# Designing a minibinder for a SprT-like domain-containing protein

The target is a SprT-like domain-containing protein from Sphingobacteriales.

Target sequence: MRKQPAKMVKPANPKMDKTLKQKYKEDFAALTTLVNSFDPCGLIGSGAPPDEYDCLTHKLLSAVYNKKTLQELKDLVLHELTHHFAVLPDTATLEEPVKSRFYNNLNNLLAALENKFY

Starting binder sequence: DKAEKRKLIDEILALFAELLDAVAQGAPDAKQAKLRVRIVRIGKDSGPFADELQEVIKKAFKQYRKLRKKLKKGGFNVQEAKLLLYDLLESLLK

Predicted starting complex, target first:
């Protein structure tokens, strides 16, 4: 397999390529809005670049297209927060009400993903 | 009071300098993201300075976005980028 994601599809014909490209762009934009609203690291709210979560958004969209369960999507988010952003080591020591707020926000993201894509 | 705020600003400056170096060197996205998270944490966890430092950090990130673009294109001096960010933060603290 190439270094590129397996979902880098070769066009079958121009019309199909345009349709697939447009769907991806719309889905990515919608998911970007949801993930940036979730803003689990406070980066968007602090003025960090709006592309901060693009890596997470790409991974979530790929998981959605592969029909992963909501639990698998949750695990993906938590994994990325731990390893890409180094947040969960600090999150494991969170006290109420911050802990409940984080998981409520995460559940809201998962519900929005289910509503939009499932 | 004044000395504690200065210490926090110096920490923010050091992290932004490290972040600009990471950008210029093409460091992994995760390394850069972790530095940005650390900067945000200083602002949020600065006690009586939290409102002021969060606003300073927001303006610093706005400048950082412009500097990051220039550094990624190449031909822009990372030491100049650090000085521009330093000058911005110092001007915001008068």
């Amino acid at each position: 397999m190439r270094k590129q994601p397996a979902k880098m599809v070769k066009p079958a014909n121009p019309k199909m390529d345009k349709t697939l490209k447009q769907k991806y762009k719309e889905d990515f934009a919608a998911l970007t809005t949801l993930v940036n609203s979730f803003d689990p690291c406070g980066l968007i709210g602090s003025g960090a670049p709006p592309d901060e979560y693009d890596c997470l958004t790409h991974k979530l969209l790929s998981a959605v297209y592969n029909k992963k369960t909501l639990q698998e999507l949750k695990d993906l988010v938590l994994h990325e927060l731990t390893h890409h952003f180094a947040v969960l080591p600090d999150t494991a020591t969170l006290e109420e009400p911050v802990k409940s707020r984080f998981y409520n926000n995460l559940n809201n993201l998962l519900a929005a993903l289910e509503n939009k894509f499932y | 009071d004044k000395a504690e705020k200065r210490k926090l600003i110096d920490e923010i400056l050091a992290l932004f300098a490290e972040l600009l170096d990471a950008v210029a060197q093409g460091a992994p996205d995760a390394k850069q993201a972790k530095l940005r998270v650390r900067i945000v944490r200083i602002g949020k966890d600065s006690g009586p300075f939290a409102d002021e430092l969060q606003e300073v950090i927001k303006k610093a990130f706005k400048q950082y976005r412009k500097l990051r673009k220039k550094l990624k294109k190449g031909g822009f001096n990372v030491q100049e980028a650090k000085l521009l960010l330093y000058d911005l933060l110092e001007s915001l603290l008068k």

Every structure and every outcome below comes from a computer model's judgment of the interface; none was measured in a laboratory.

## Lys34 to Gln

Q: Lys34 sits on the binder's helix 2. What happens when Gln replaces it?

A: The replacement outperforms the starting design in silico and becomes the working design. Lys34 hydrogen-bonds to the backbone of the target's His83 and lies against His84, Phe85 and Ala86. Gln34 keeps that bond, adds one to the backbone of His84, and stays against Phe85 and Ala86. A likely reason is that Gln can hydrogen-bond here without carrying a charge.

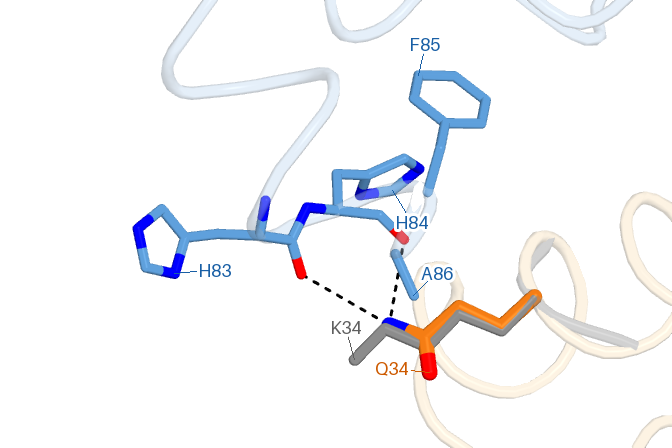
Lys34 to Gln beside the target's His83, His84, Phe85 and Ala86, with the old side chain gray, the new one orange and the target blue. These views use one predicted model apiece and draw its polar contacts as dashes; the text counts only contacts that most of the models share.

## Ala24 to Gly and Val78 to Ala

Q: Ala24 is on the binder's helix 1 and Val78 on helix 4. What do two smaller side chains do here?

A: Predicted affinity is higher, and both replacements are carried forward. Neither position has a lasting contact with the target before or after, so the contacts don't explain the gain, and nothing shows which replacement matters.

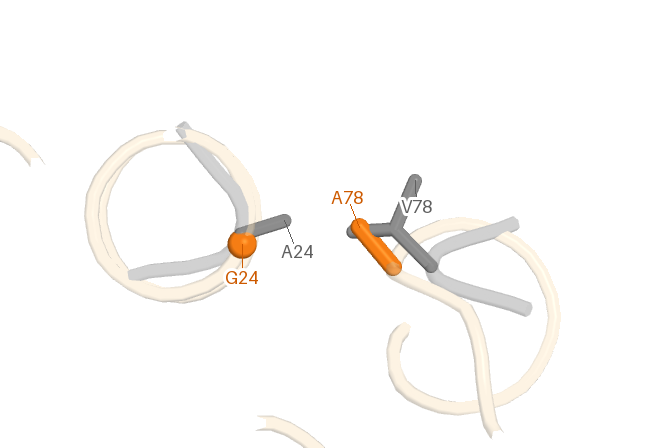
Ala24 to Gly and Val78 to Ala, with no target residue close enough to be drawn.

## Gln34 to Ser, Arg36 to Lys, Ile57 to Val and Tyr64 to Ser

Q: Positions 34 and 36 are on the binder's helix 2, and 57 and 64 on helix 3. How does this set of four fare?

A: It is predicted to be very harmful, so the working design keeps its residues. There, Gln34 holds the backbone of the target's His83 and His84, Arg36 forms a salt bridge with Glu52, Tyr64 rests on Pro49, and Ile57 only grazes Ser46. The model can't place the new version reliably, so its contacts can't be read. One plausible factor is that Ser is too short to replace Gln or Tyr, but the four are never separated.

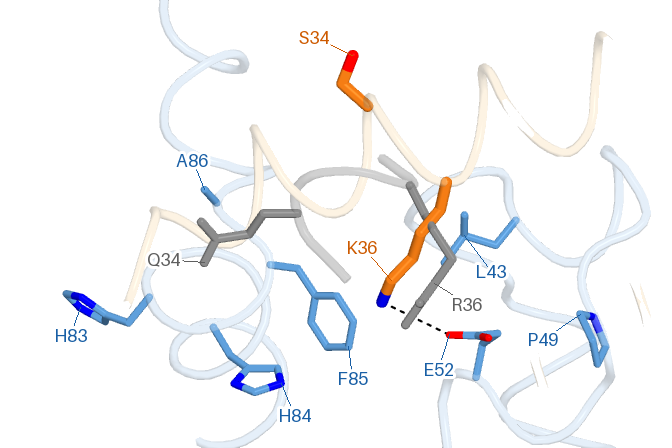
Gln34 to Ser and Arg36 to Lys near the target's Glu52, His83, His84, Phe85 and Ala86.

## Gln34 to Leu, Arg36 to Glu, Val37 to Ala and Arg68 to His

Q: Three of these binder positions are on helix 2, and Arg68 is on helix 3. Can the interface take all four?

A: This design underperforms in silico by a wide margin and is dropped. In the working design, Val37 fills in against the target's Cys41, Leu43 and Phe85, while Arg36 and Arg68 form salt bridges with Glu52 and Asp51. No dependable pose emerges for the variant. Glu36 would bring a negative charge towards the target's own Glu52, which probably hurts, though the share of each replacement is unknown.

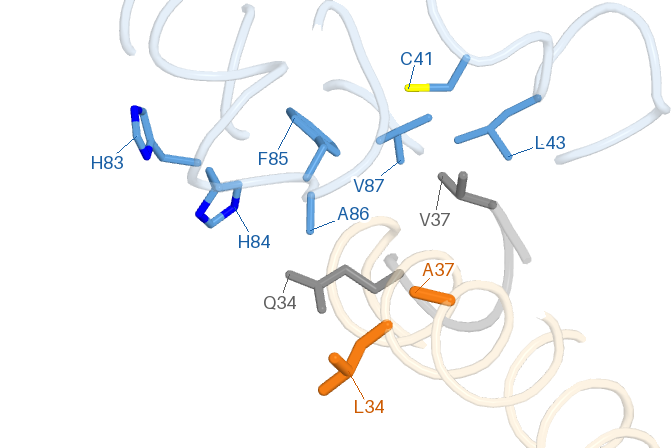
Gln34 to Leu and Val37 to Ala near the target's Cys41, Leu43, His84 and Phe85.

## Ala30 to Ser, Lys31 to Glu, Ala33 to Ser and Phe61 to Met

Q: The first three positions are on the binder's helix 2, and Phe61 is on helix 3. What does the group do?

A: Predicted binding is improved, and all four replacements join the working design. Ser33 still touches the target's Phe85 and now hydrogen-bonds to Glu52 and His84, which Ala cannot do with its side chain. That may help, but the group hides individual effects. Ser30 stays against His84, position 31 makes no lasting contact either way, and Met61 keeps Gly47 and Ala48 but lets go of Ser46. The binder's Arg65 also reaches Ala48.

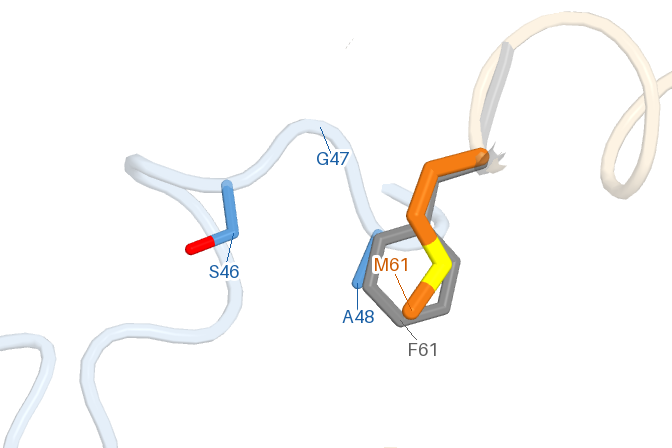
Phe61 to Met beside the target's Ser46, Gly47 and Ala48.

## Gln34 to Leu, Arg41 to Lys, Tyr64 to Trp and Arg65 to Phe

Q: Positions 34 and 41 lie on the binder's helix 2, and 64 and 65 on helix 3. Does a greasier set suit the target?

A: Predicted affinity decreases sharply, and the working design stands. In it, Gln34 bonds to the backbone of the target's His84, Tyr64 sits on Pro49, Arg65 covers Ala48 and Pro49, and Arg41 lightly meets Ala86 and Val87. The new complex has no pose worth trusting. Leu34 cannot form the hydrogen bond that Gln34 makes, a probable cost among four untested shares.

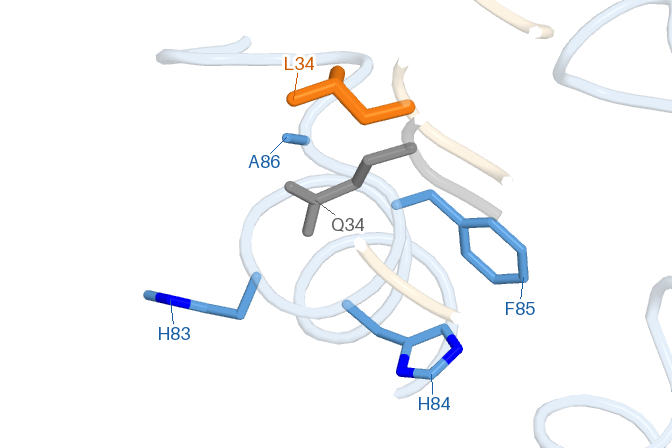
Gln34 to Leu beside the target's His83, His84, Phe85 and Ala86.

## Ala60 to Gly

Q: Ala60 is on the binder's helix 3. What does removing its small side chain do?

A: Predicted affinity is lower, and Ala60 stays. The position has no lasting contact with the target in either version, but the binder's Arg65 loses its hold on Ala48. Gly makes a helix more flexible than Ala does, so the harm may be indirect.

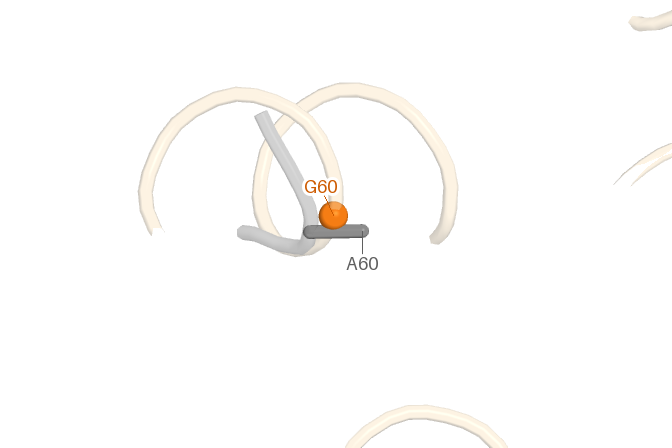
Ala60 to Gly, with no target residue close enough to be drawn.

## Arg36 to Lys and Arg41 to Ala

Q: Both positions are on the binder's helix 2. How well do a shorter positive residue and a small neutral one serve?

A: The pair is predicted to be harmful, and the working design keeps both arginines. Lys36 retains the contact and salt bridge with the target's Glu52. Ala41 loses the light touch on Ala86 and Val87, and the binder's Arg65 comes away from Ala48. Losing the long side chain at 41 may matter, but the two replacements were not tried apart.

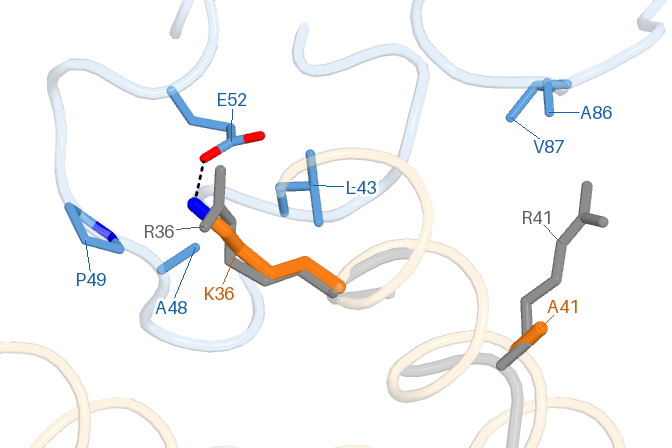
Arg36 to Lys and Arg41 to Ala near the target's Glu52, Ala86 and Val87.

## Lys66 to Asp

Q: Lys66 is on the binder's helix 3. What does reversing its charge do?

A: Predicted binding is essentially unchanged, and the working design keeps Lys66. Neither side chain has a lasting contact with the target, which fits the flat result.

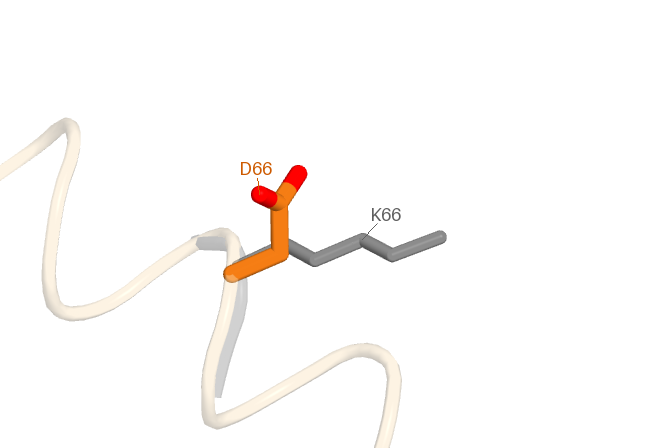
Lys66 to Asp, with no target residue close enough to be drawn.

## Asp29 to Ser, Ser30 to Ala, Gln34 to Glu and Arg36 to Gln

Q: All four positions are on the binder's helix 2. What happens when they change together?

A: The design underperforms the working design in silico by a large margin and is set aside. Glu34 loses the hydrogen bond to the backbone of the target's His84 and merely skims Ala86. Gln36 still hydrogen-bonds to Glu52, but the salt bridge is gone. Contact with His84 fades at 29 and 30, Ser33 drops its bond to that residue, and Val37 leaves Phe85. Removing the positive charge that faces Glu52 is one likely cost, inseparable here from the others.

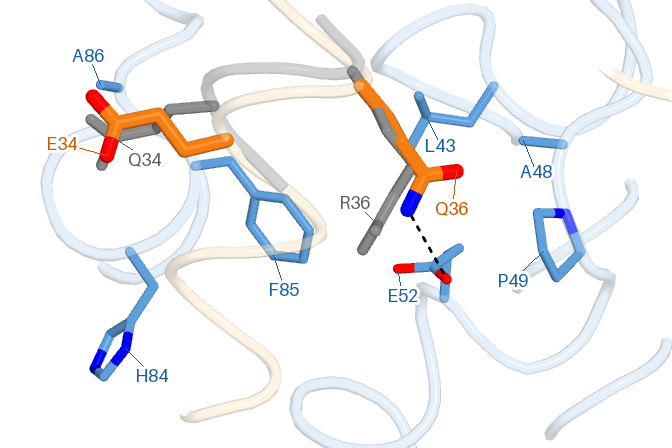
Arg36 to Gln and Gln34 to Glu near the target's Glu52, His84, Phe85 and Ala86.

## Val37 to Phe

Q: Val37 is on the binder's helix 2. Does a larger, aromatic side chain do better?

A: No; this single replacement is predicted to be severely harmful, and Val37 remains. Val37 nestles among the target's Cys41, Leu43, Phe85 and Val87. With Phe, the model finds no reliable arrangement. The likeliest reading is that the bulkier ring doesn't fit.

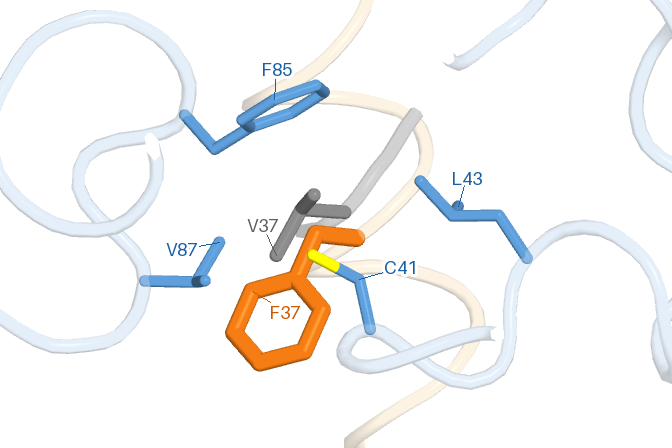
Val37 to Phe beside the target's Cys41, Leu43, Phe85 and Val87.

## Gln34 to Asn, Val37 to Phe, Tyr64 to Met and Arg68 to Asn

Q: Positions 34 and 37 are on the binder's helix 2, and 64 and 68 on helix 3. How does this combination score?

A: Predicted affinity is far lower, and nothing is carried forward. The working design's backbone bond to the target's His84, its contacts around Phe85 and on Pro49, and its salt bridge to Asp51 are all at stake, and the variant's pose is too uncertain to show which survive. Phe37 is already harmful alone in the model, so it probably contributes; the other three remain unresolved.

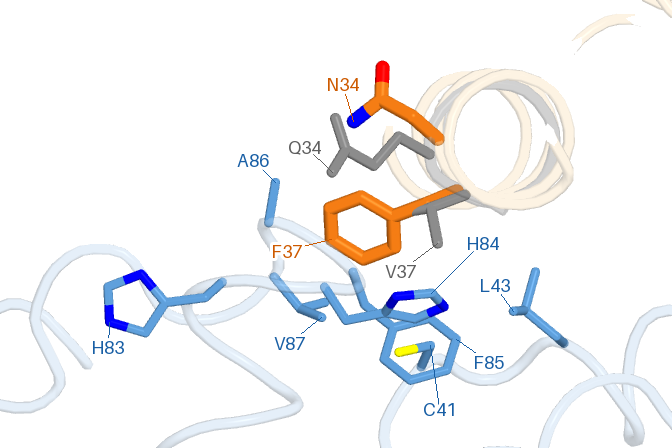
Val37 to Phe and Gln34 to Asn near the target's Cys41, Leu43, His84 and Phe85.

## Met61 to Phe and Lys62 to Pro

Q: Both positions are on the binder's helix 3. Does this pair shift the balance?

A: Predicted affinity stays about level, so the working design keeps Met61 and Lys62. Phe61 regains the target's Ser46 beside Gly47 and Ala48, while Pro62 gives up a faint touch on Gly47. Elsewhere, the binder's Val37 loses Phe85, and Arg65 trades Ala48 for Pro50. These gains and losses may simply offset one another.

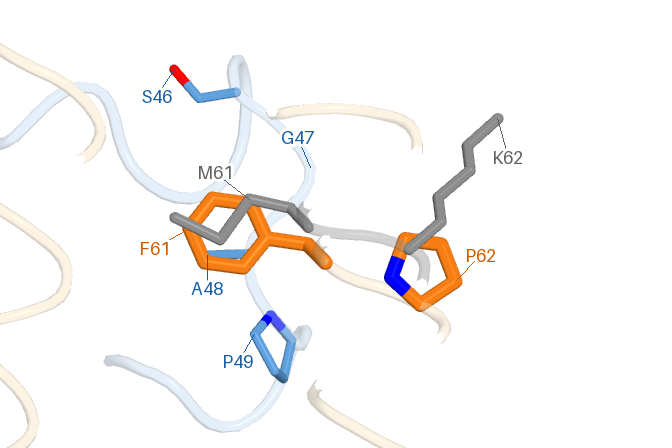
Met61 to Phe and Lys62 to Pro near the target's Ser46, Gly47 and Ala48.

## Ser33 to Met, Arg41 to Trp, Met61 to Gln and Arg68 to Met

Q: Positions 33 and 41 are on the binder's helix 2, and 61 and 68 on helix 3. What does this set do?

A: It is predicted to be highly harmful, and the working design is kept. There, Ser33 hydrogen-bonds to the target's Glu52 and His84, Met61 covers Gly47 and Ala48, and Arg68 pairs with Asp51. The variant yields no pose firm enough to interpret. Met68 cannot form a salt bridge, a plausible loss, but blame can't be divided.

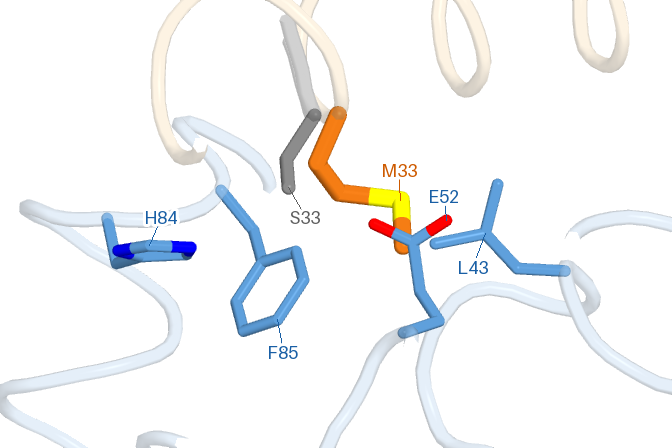
Ser33 to Met, laid onto the earlier design's pose, beside the target's Glu52, His84 and Phe85.

## Leu19 to Asn, Gln25 to Glu, Met61 to Phe and Arg65 to Ala

Q: Positions 19 and 25 are on the binder's helix 1, and 61 and 65 on helix 3. How do these four do together?

A: The group outperforms the working design in silico, and all four are carried forward. Phe61 spans the target's Ser46, Gly47 and Ala48, and the binder's Val40 now meets Leu43. In exchange, Ala65 keeps only a slight touch on Pro49, and Ser33 loses its bond to Glu52. Positions 19 and 25 lack lasting target contacts throughout. The contacts move both ways and don't settle the source of the gain.

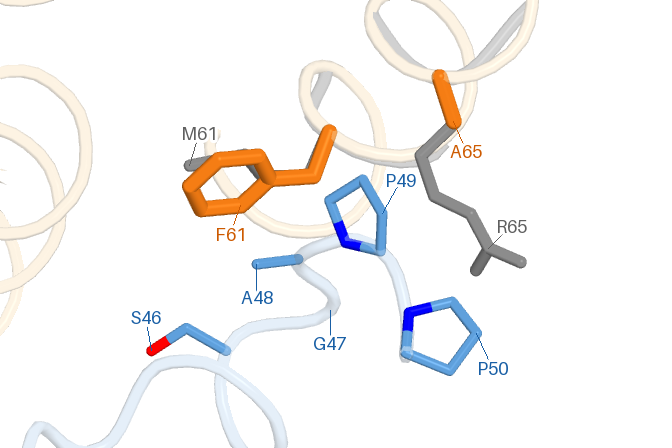
Met61 to Phe and Arg65 to Ala near the target's Ser46, Gly47, Ala48 and Pro49.

## Asp29 to Val, Ser30 to Tyr, Lys58 to Phe and Arg68 to Asn

Q: Positions 29 and 30 are on the binder's helix 2, and 58 and 68 on helix 3. Do larger side chains at three of them pay off?

A: Predicted binding is greatly reduced, and the working design stays. Tyr30 still meets the target's His84, and Phe58 adds Gly45 to Ser46. But Asn68 loses both Pro49 and the salt bridge with Asp51, Val29 loses a slight touch on His84, and Val40 leaves Ser46. Losing the charge pair at 68 probably hurts, though the set doesn't isolate it.

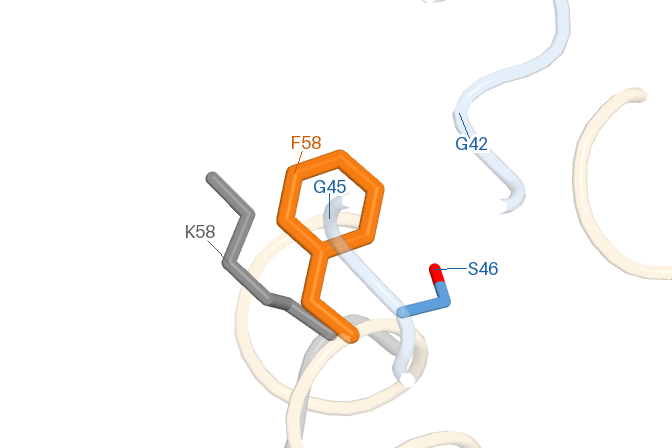
Lys58 to Phe, with the old binder laid onto the new pose, near the target's Gly42, Gly45 and Ser46.

## Gln54 to Met and Lys59 to Ala

Q: Both positions are on the binder's helix 3. Does this pair add anything?

A: The pair is predicted to be neutral, and neither replacement is adopted. Met54 gains contact with the target's Ser46, but the binder's Val40 loses Leu43. Position 59 has no lasting contact either way. One gain against one loss may explain the even result.

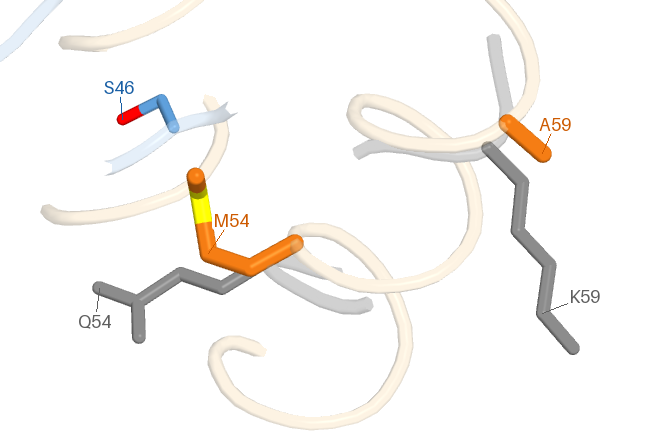
Gln54 to Met and Lys59 to Ala near the target's Ser46.

## The overall best

The best design is the one that took up Asn19, Glu25, Phe61 and Ala65 on top of the earlier accepted replacements. Its predicted affinity is far higher than the starting design's, and its modelled interface is confident.

Final binder sequence: DKAEKRKLIDEILALFAENLDAVGEGAPDSEQSQLRVRIVRIGKDSGPFADELQEVIKKAFKQYAKLRKKLKKGGFNAQEAKLLLYDLLESLLK

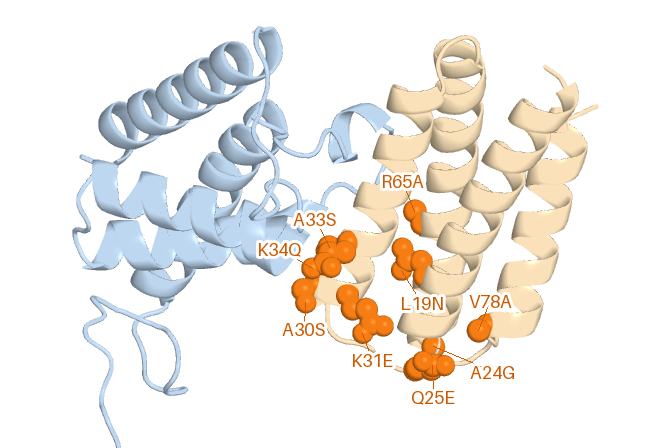
The whole final complex, with the target pale blue, the binder pale orange and the side chains that differ from the start shown as orange spheres.

## What this target wants from a binder

The predictions favor a helix 2 that mixes polar, charged and compact greasy side chains. At 34, Gln is the best supported: it beats Lys directly and bonds to the backbone of the target's His83 and His84, while Ser, Leu, Glu and Asn appear only in losing groups. At 37, Val suits the greasy patch around Cys41, Leu43, Phe85 and Val87; Phe fails alone, and Ala falls within a losing group. Arg36 faces the target's Glu52, so a positive charge makes sense, and Glu or Gln looks risky. Small Ser at 30 and 33 arrives in a winning group, without separate proof. Arg41 also looks worth keeping, though its replacements were never tested alone.

On helix 3, the predictions favor Arg68 opposite the target's Asp51, Tyr64 on Pro49, and a large greasy residue at 61, where both Phe and Met appear in good designs. Every replacement at 64 or 68 sits in a losing group, so that advice is cautious. Ala is acceptable at 65 in company. Away from the contacts, position 66 tolerates a reversed charge, but Gly at 60 is best avoided.